# An antibody Fv against diphthamide biosynthesis protein 3

The starting design was an antibody Fv modelled against the strands and adjoining loops of eukaryotic diphthamide biosynthesis protein 3. All structures and binding effects here are predictions, and experiments might show otherwise.

Target: MSVFHDEVEIEDFEYDEETKTYSYPCPCGDRFLITREDLENGEDVATCPSCSLILRVIYDQEQFMRDEVIAEPLTNKELIKC

Starting design: VH: QVQLVQSGAEVKKPGASVKVSCKASGYPITSHDLSWVRQAPGQGLEWMGVIDRGGSTTYAQKLQGRVTMTTDTSTSTAYMELRSLRSDDTAVYYCARAILAWYSVWGQGTTVTVSS VL: DIQMTQSPSSLSASVGDRVTITCRASEDIIKYFSWYQQKPGKAPKLLIYAADYLQTGVPSRFSGSGSGTDFTLTISSLQPEDFATYYCQQGYDLYTFGQGTKLEIK

Predicted starting complex, target first:
């Protein structure tokens, strides 16, 4: 069984521009991680390196491919068209 | 704009039942667990139970046998029914959506008054 | 059941003060822990999740710390709108709230 412990909107993730990685805090004390490249390739699973919890990332894949997502999870996306 | 909107205030007599509704908008109600939490006048928050996204329920032990929590996916609405009401069931009843271990979104609350 | 004990039960402070509220879990809950603010007549509002992460829209004067059993909420410079009751909550085994801390502003 593919067991997502929860689902979180991409806008709630923190983005690191240097590593191009989205992260969300895990209650185990680590962070769920998914890269921008993973999202561009159609992955929607953020995993925690320290435990078995997984999150489904909720995002509009077509809008995501057209836009560059800015790394502040509290900030509305800045639209950059490719 | 995830939102939980609850049904209106209720006045009941001891021994009756109450059924409070909680309508979810902005997300599928089956995508997250939903808890019910109550607060008696001047008191703290008391967790009542949870219905998970698969429809399985877990209730606080003191309420076992008196509470039923359900969801209707076609209307995106959760329900909490509390039976055999007593005066100490007078409280504001909240629904709250869980993400992992925390409640990110709360309903506005429903006041239930139980008086003889 | 995991018990959550808050300290103090109430406190009074002046605008500009640094305020600290603590919460202790009866067993190790790692960071399955959150803080809520509740104003009279309103639903609780999530302030801090995963022990030390600020919820969207919460002012940066609020901060959380801790892991395991001992957790702290700090308000670095108290404002008049911070008059409220604060609750801690564990989500490691079901859900349990602390009894609350009522903060009064002088």
């Amino acid at each position: 069984m593919s067991v997502f412990h929860d689902e979180v909107e991409i806008e709630d993730f923190e983005y690191d521009e240097e590593t191009k990685t989205y992260s969300y805090p895990c209650p185990c004390g680590d962070r769920f991680l998914i890269t921008r490249e993973d999202l561009e390739n159609g992955e929607d699973v953020a995993t925690c390196p320290s435990c078995s919890l997984i999150l489904r990332v909720i995002y509009d894949q077509e809008q995501f491919m057209r836009d560059e997502v800015i790394a502040e999870p509290l900030t509305n996306k800045e639209l950059i068209k490719c | 704009q995830v939102q939980l909107v609850q049904s209106g205030a209720e006045v009941k007599k001891p021994g009756a039942s109450v059924k409070v509704s909680c309508k979810a908008s902005g997300y599928p109600i089956t995508s997250h667990d939903l808890s019910w939490v109550r607060q008696a006048p001047g008191q703290g928050l008391e967790w009542m139970g949870v219905i998970d996204r698969g429809g399985s329920t877990t209730y606080a032990q003191k309420l076992q046998g008196r509470v039923t929590m359900t969801t209707d996916t076609s209307t995106s609405t959760a329900y909490m029914e509390l039976r055999s009401l007593r005066s100490d069931d007078t409280a504001v009843y909240y629904c709250a959506r869980a993400i992992l271990a925390w409640y990110s979104v709360w309903g506005q609350g429903t006041t239930v008054t139980v008086s003889s | 059941d995991i018990q959550m004990t808050q300290s103090p039960s109430s406190l009074s402070a002046s605008v500009g003060d640094r305020v600290t509220i603590t919460c202790r879990a009866s067993e190790d809950i790692i960071k399955y822990f959150s803080w809520y603010q509740q104003k009279p007549g309103k639903a609780p509002k999530l302030l801090i999740y995963a022990a030390d992460y600020l919820q969207t829209g919460v002012p940066s004067r609020f901060s959380g710390s801790g892991s395991g059993t001992d957790f702290t909420l700090t308000i670095s410079s108290l404002q008049p709108e911070d008059f409220a009751t604060y609750y801690c909550q564990q989500g490691y085994d079901l859900y349990t709230f602390g009894q609350g801390t009522k903060l009064e502003i002088k």

Binder residues carry H: (heavy) or L: (light) and are numbered sequentially along each chain. Unprefixed residues belong to the target.

In CDR-H3, H:L100 nestled among D6, Y24, F32 and L55 and hydrogen-bonded to D6 through its backbone. H:H32 and H:R53 added hydrogen bonds along H5 to E7. H:W102, L:K31 and L:Y32 surrounded P27, while L:Y49, L:A50 and L:Y53 covered P25.

## The tip of CDR-H3

The first trial, H:L100→Y, replaced the leucine among D6, Y24, F32 and L55. Upon this swap, the complex was predicted to form far less readily than with the parent, meaning the best design so far. The variant could not be placed reliably, perhaps because tyrosine was too bulky for the pocket.

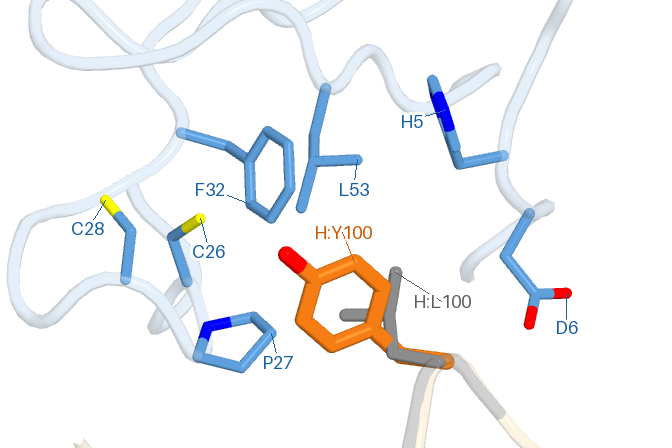
H:L100→Y laid onto the parent's pose near D6, P27 and F32, with the old side chain gray, the new one orange and target residues blue. Only one of the repeated predictions is pictured each time, with dashes for its possible hydrogen bonds; the description keeps to bonds found in a majority of the models.

H:W102→L replaced the tryptophan lying against P27. Following the swap, predicted binding was greatly reduced, and no dependable pose emerged. Proline stacks well on aromatic rings, and leucine probably could not supply that broad face.

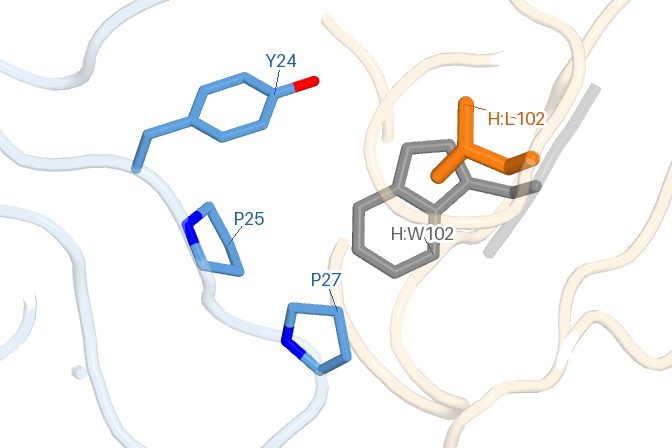
H:W102→L beside target Y24, P25 and P27.

## Both chains around Y24 to G29

Next came H:I99→V/L:K31→R/L:Y49→V. The isoleucine had grazed D6, V8 and Y24, the lysine had met P27 and G29, and the framework tyrosine had covered Y24 and P25. Predicted binding by this variant surpassed the parent's, and it became the new parent.

H:V99 settled against Y24, L:R31 kept the lysine's contacts, including a backbone hydrogen bond to P27, and L:V49 touched only P25. Elsewhere, H:R97 gained a salt bridge to E9 and L:Y53 a hydrogen bond to E14. H:H32 traded its D6 bond for packing against E7, and L:A50 left P25. The smaller valines may have let the Fv seat better, but no swap was tested alone.

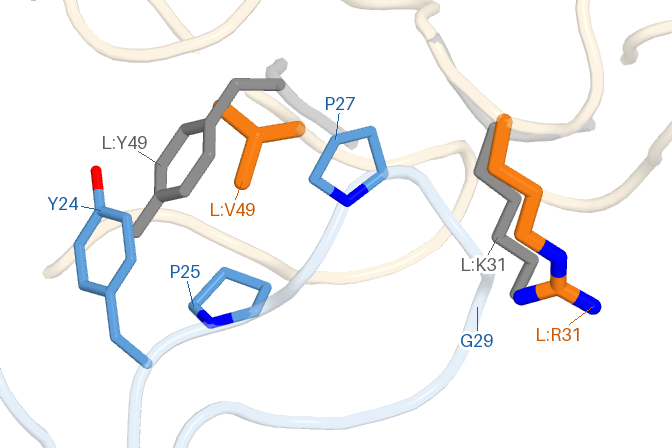
L:K31→R/L:Y49→V with target Y24, P25, P27 and G29.

H:Y27→K/H:W102→M/L:R31→G changed a tyrosine skimming E9, the tryptophan touching P27 and hydrogen-bonding to Y24, and the arginine at P27 and G29. So altered, the binder was expected to bind far less readily. It had no convincing placement. Losing the tryptophan ring could again explain this, although the other swaps may have contributed.

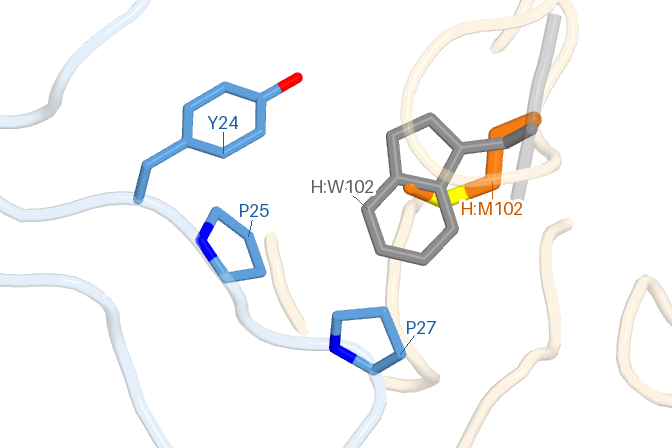
H:W102→M near target Y24, P25 and P27.

H:V99→P/L:Y32→R/L:Y53→L replaced the valine on Y24, the tyrosine on P27, and the tyrosine that covered P25 and bonded to E14 and R31. Upon these swaps, the modelled complex formed much less readily, with no trustworthy geometry. Proline may have distorted CDR-H3, or the lost rings may have mattered more.

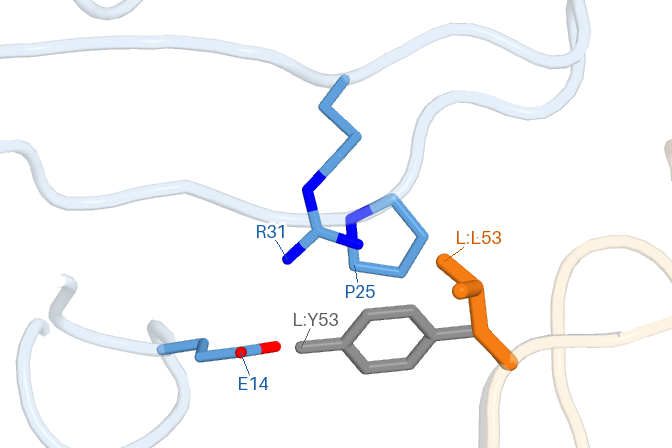
L:Y53→L laid onto the parent's pose, with target E14, P25 and R31.

## The heavy chain along D6 to E9

H:R97→Y/H:V99→I/H:L100→F altered the salt-bridge partner of E9, the valine on Y24 and the pocket leucine. Following these swaps, computed binding was sharply reduced, and the pose was unresolved. Lost charge pairing and an oversized ring in the pocket were both plausible causes.

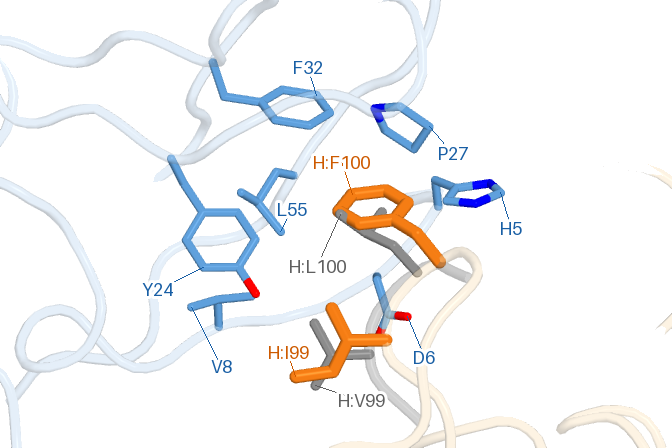
H:V99→I/H:L100→F among target D6, V8, Y24, F32 and L55.

H:S31→Y enlarged a serine that had only brushed D6 and E7. Predicted binding by this variant trailed the parent's. The tyrosine lay against E7 and H:L100 gained contact with P27, so the contacts did not explain the decline.

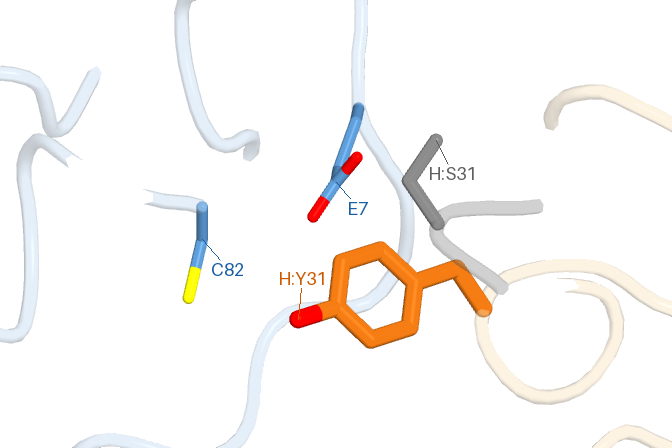
H:S31→Y with target E7 and C82.

## The light chain and CDR-H3

L:R31→W/L:Y32→W/L:Y92→A changed two neighbours of P27 and a CDR-L3 tyrosine with no lasting target contact. With these swaps, the binder was predicted to engage the target far less readily. No clear binding mode appeared, possibly because adjacent tryptophans crowded the P27 loop.

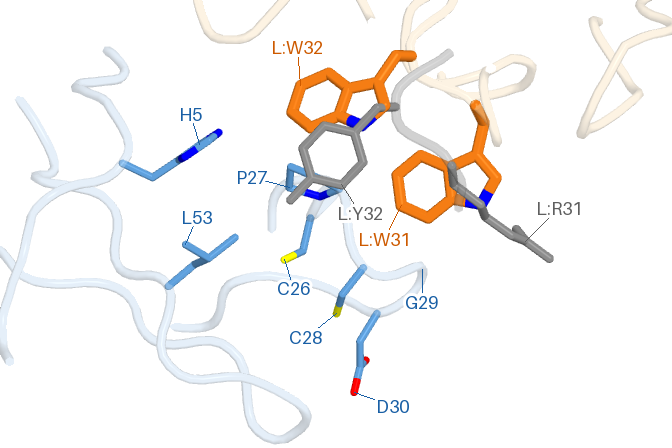
L:R31→W/L:Y32→W around target P27, C28 and G29.

H:Y27→L/H:L100→V/L:G91→P replaced the tyrosine near E9, the pocket leucine and a glycine without a stable target partner. Upon these swaps, the complex was expected to form far less readily, and its arrangement was uncertain. Valine may have fitted the pocket poorly, or proline may have strained CDR-L3.

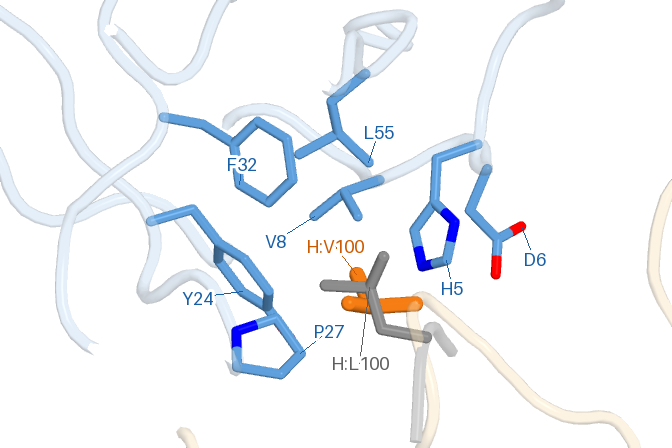
H:L100→V among target D6, Y24, F32 and L55.

H:V99→I/H:S104→D/L:V49→Y restored the starting residues beside Y24 and P25 and replaced a serine that had no regular target contact. Following these swaps, predicted binding fell steeply. H:I99 met V8 instead of Y24, L:Y49 stayed on P25, and H:D104 found no target partner. The H:R97 bridge to E9, the H:W102 bond to Y24 and H:L100's packing against D6 all disappeared. The aspartate might have diverted H:R97 or repelled the acidic strand, but its effect was not isolated.

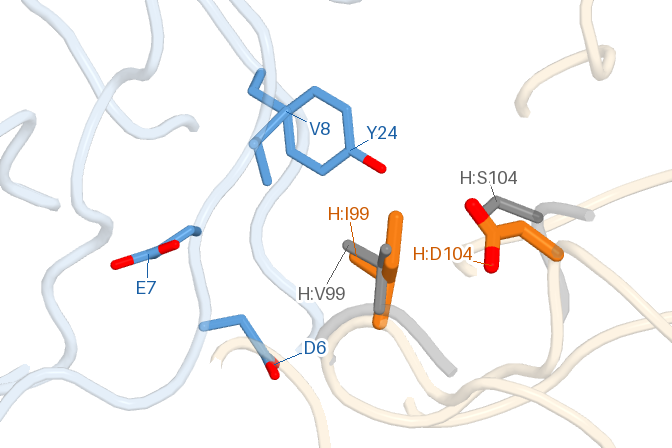
H:V99→I/H:S104→D with target D6, E7, V8 and Y24.

## CDR-L2 at P25 and R31

L:Y53→N replaced the tyrosine that rested on P25 and R31 and hydrogen-bonded to E14 and R31. Modelled binding by this variant surpassed the parent's, and the swap was carried forward. Asparagine kept the P25 contact and the R31 hydrogen bond but gave up the rest. A compact polar group may have fitted more easily, though the contacts alone did not account for the gain.

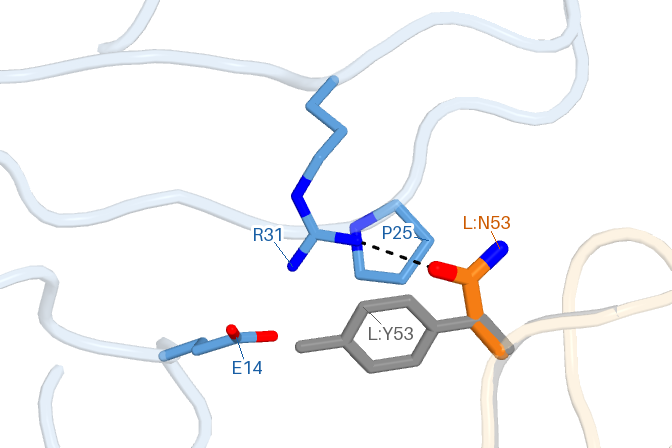
L:Y53→N beside target E14, P25 and R31.

L:N53→I then replaced that asparagine at P25 and R31. Carrying isoleucine, the binder was predicted to bind less readily. The P25 contact remained and H:W102 also reached P25, while H:L100 left H5. The likeliest cost was the R31 hydrogen bond, which a hydrocarbon side chain cannot make.

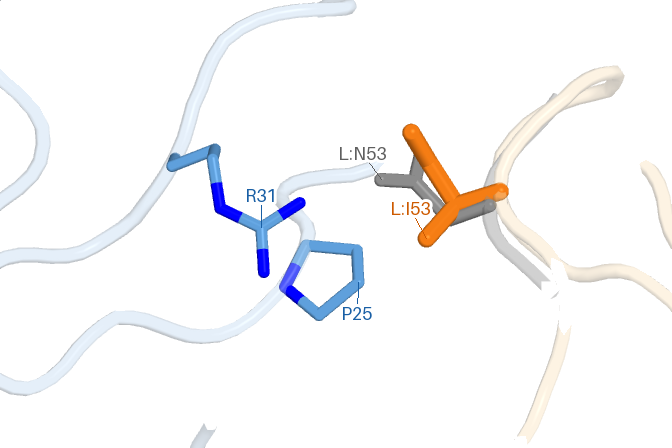
L:N53→I beside target P25 and R31.

## The pocket and the rim

H:Y27→L/H:R53→S/H:L100→S changed the tyrosine near E9, an arginine salt-bridged to D6, and the pocket leucine, which in this parent also touched H5. Upon these swaps, the computed complex formed less readily. H:L27 leaned on E9 and I58, H:S53 lost hold of the target, and H:V99 left Y24. H:S100 kept the backbone bond to D6 and added a hydrogen bond to H5. The new contacts probably could not repay the lost salt bridge and hydrophobic packing.

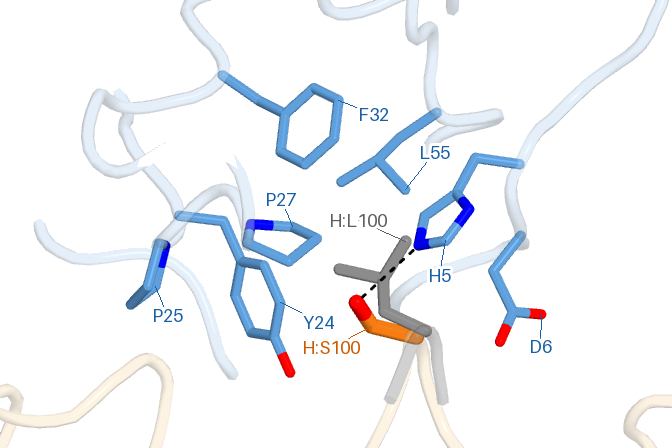
H:L100→S among target H5, D6, Y24, F32 and L55.

H:S56→G/H:V99→I/L:N53→Y replaced a serine without persistent contacts, the valine on Y24 and the asparagine at P25 and R31. Following these swaps, predicted binding was reduced. H:I99 still touched Y24, but H:W102 no longer lay against it. L:Y53 covered P25 and R31 and kept the R31 bond. The result was consistent with the earlier preference for asparagine, and isoleucine may also have nudged the tryptophan.

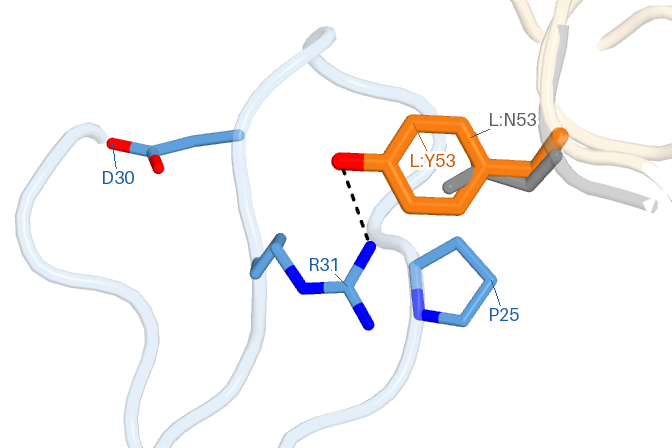
L:N53→Y with target P25, D30 and R31.

H:Y27→F removed the hydroxyl from the tyrosine grazing E9. Predicted binding by this variant resembled that of the parent, which was retained. Phenylalanine touched E9 just as lightly, and H:L100 lost its H5 contact. Neither the hydroxyl nor that contact seemed to matter much.

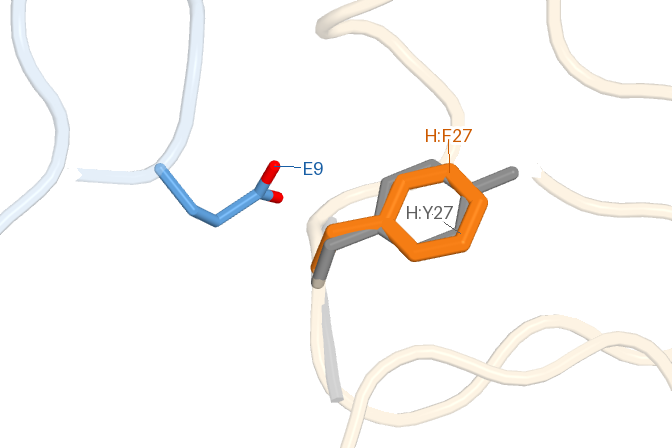
H:Y27→F next to target E9.

L:Y32→L replaced the CDR-L1 tyrosine resting on P27. With leucine there, the binder was expected to bind far less readily. Leucine still reached P27, but packing was lost between H:L100 and F32, H:W102 and Y24, and L:I30 and C28. The tyrosine probably braced the neighbouring loops as well as touching the target.

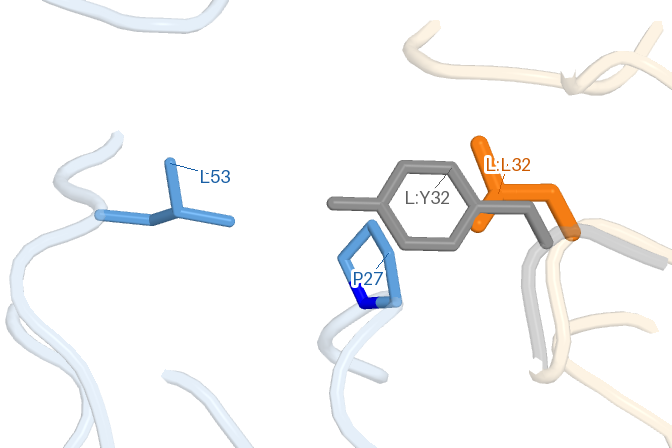
L:Y32→L with target P27 and L53.

## The whole interface

The best design carried H:I99→V/L:K31→R/L:Y49→V/L:Y53→N. It was predicted to bind far better than the start, with moderate confidence in its modelled interface.

Final design: VH: QVQLVQSGAEVKKPGASVKVSCKASGYPITSHDLSWVRQAPGQGLEWMGVIDRGGSTTYAQKLQGRVTMTTDTSTSTAYMELRSLRSDDTAVYYCARAVLAWYSVWGQGTTVTVSS VL: DIQMTQSPSSLSASVGDRVTITCRASEDIIRYFSWYQQKPGKAPKLLIVAADNLQTGVPSRFSGSGSGTDFTLTISSLQPEDFATYYCQQGYDLYTFGQGTKLEIK

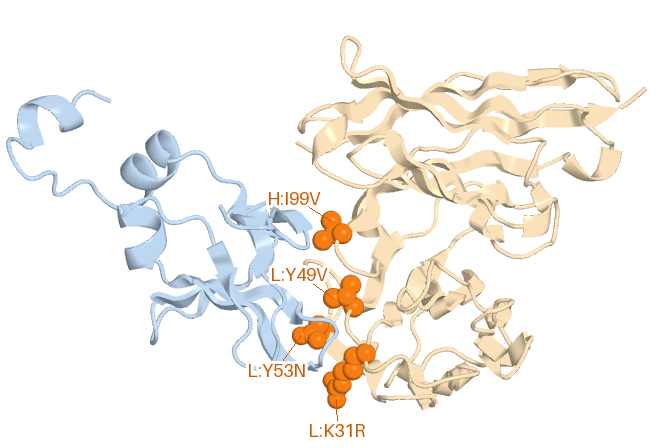
The final complex, with the target pale blue, the binder pale orange and side chains that differ from the start as orange spheres.

The predictions favored a core of leucine at H:100, in the Y24, F32 and L55 pocket, with the aromatic H:W102 and L:Y32 around P27. At the edges they favored polar partners: a compact asparagine at L:53 for target R31 and, on evidence from combined swaps only, arginines at H:53 and H:97 for D6 and E9. Valines at H:99 and L:49 and arginine at L:31 were favored as a set.

The single swaps argued against tyrosine at H:100 or H:31, leucine in place of either ring at P27, and isoleucine at L:53. Prolines in the CDR3 loops and aspartate at H:104 were also suspect, although they were tried only alongside other swaps.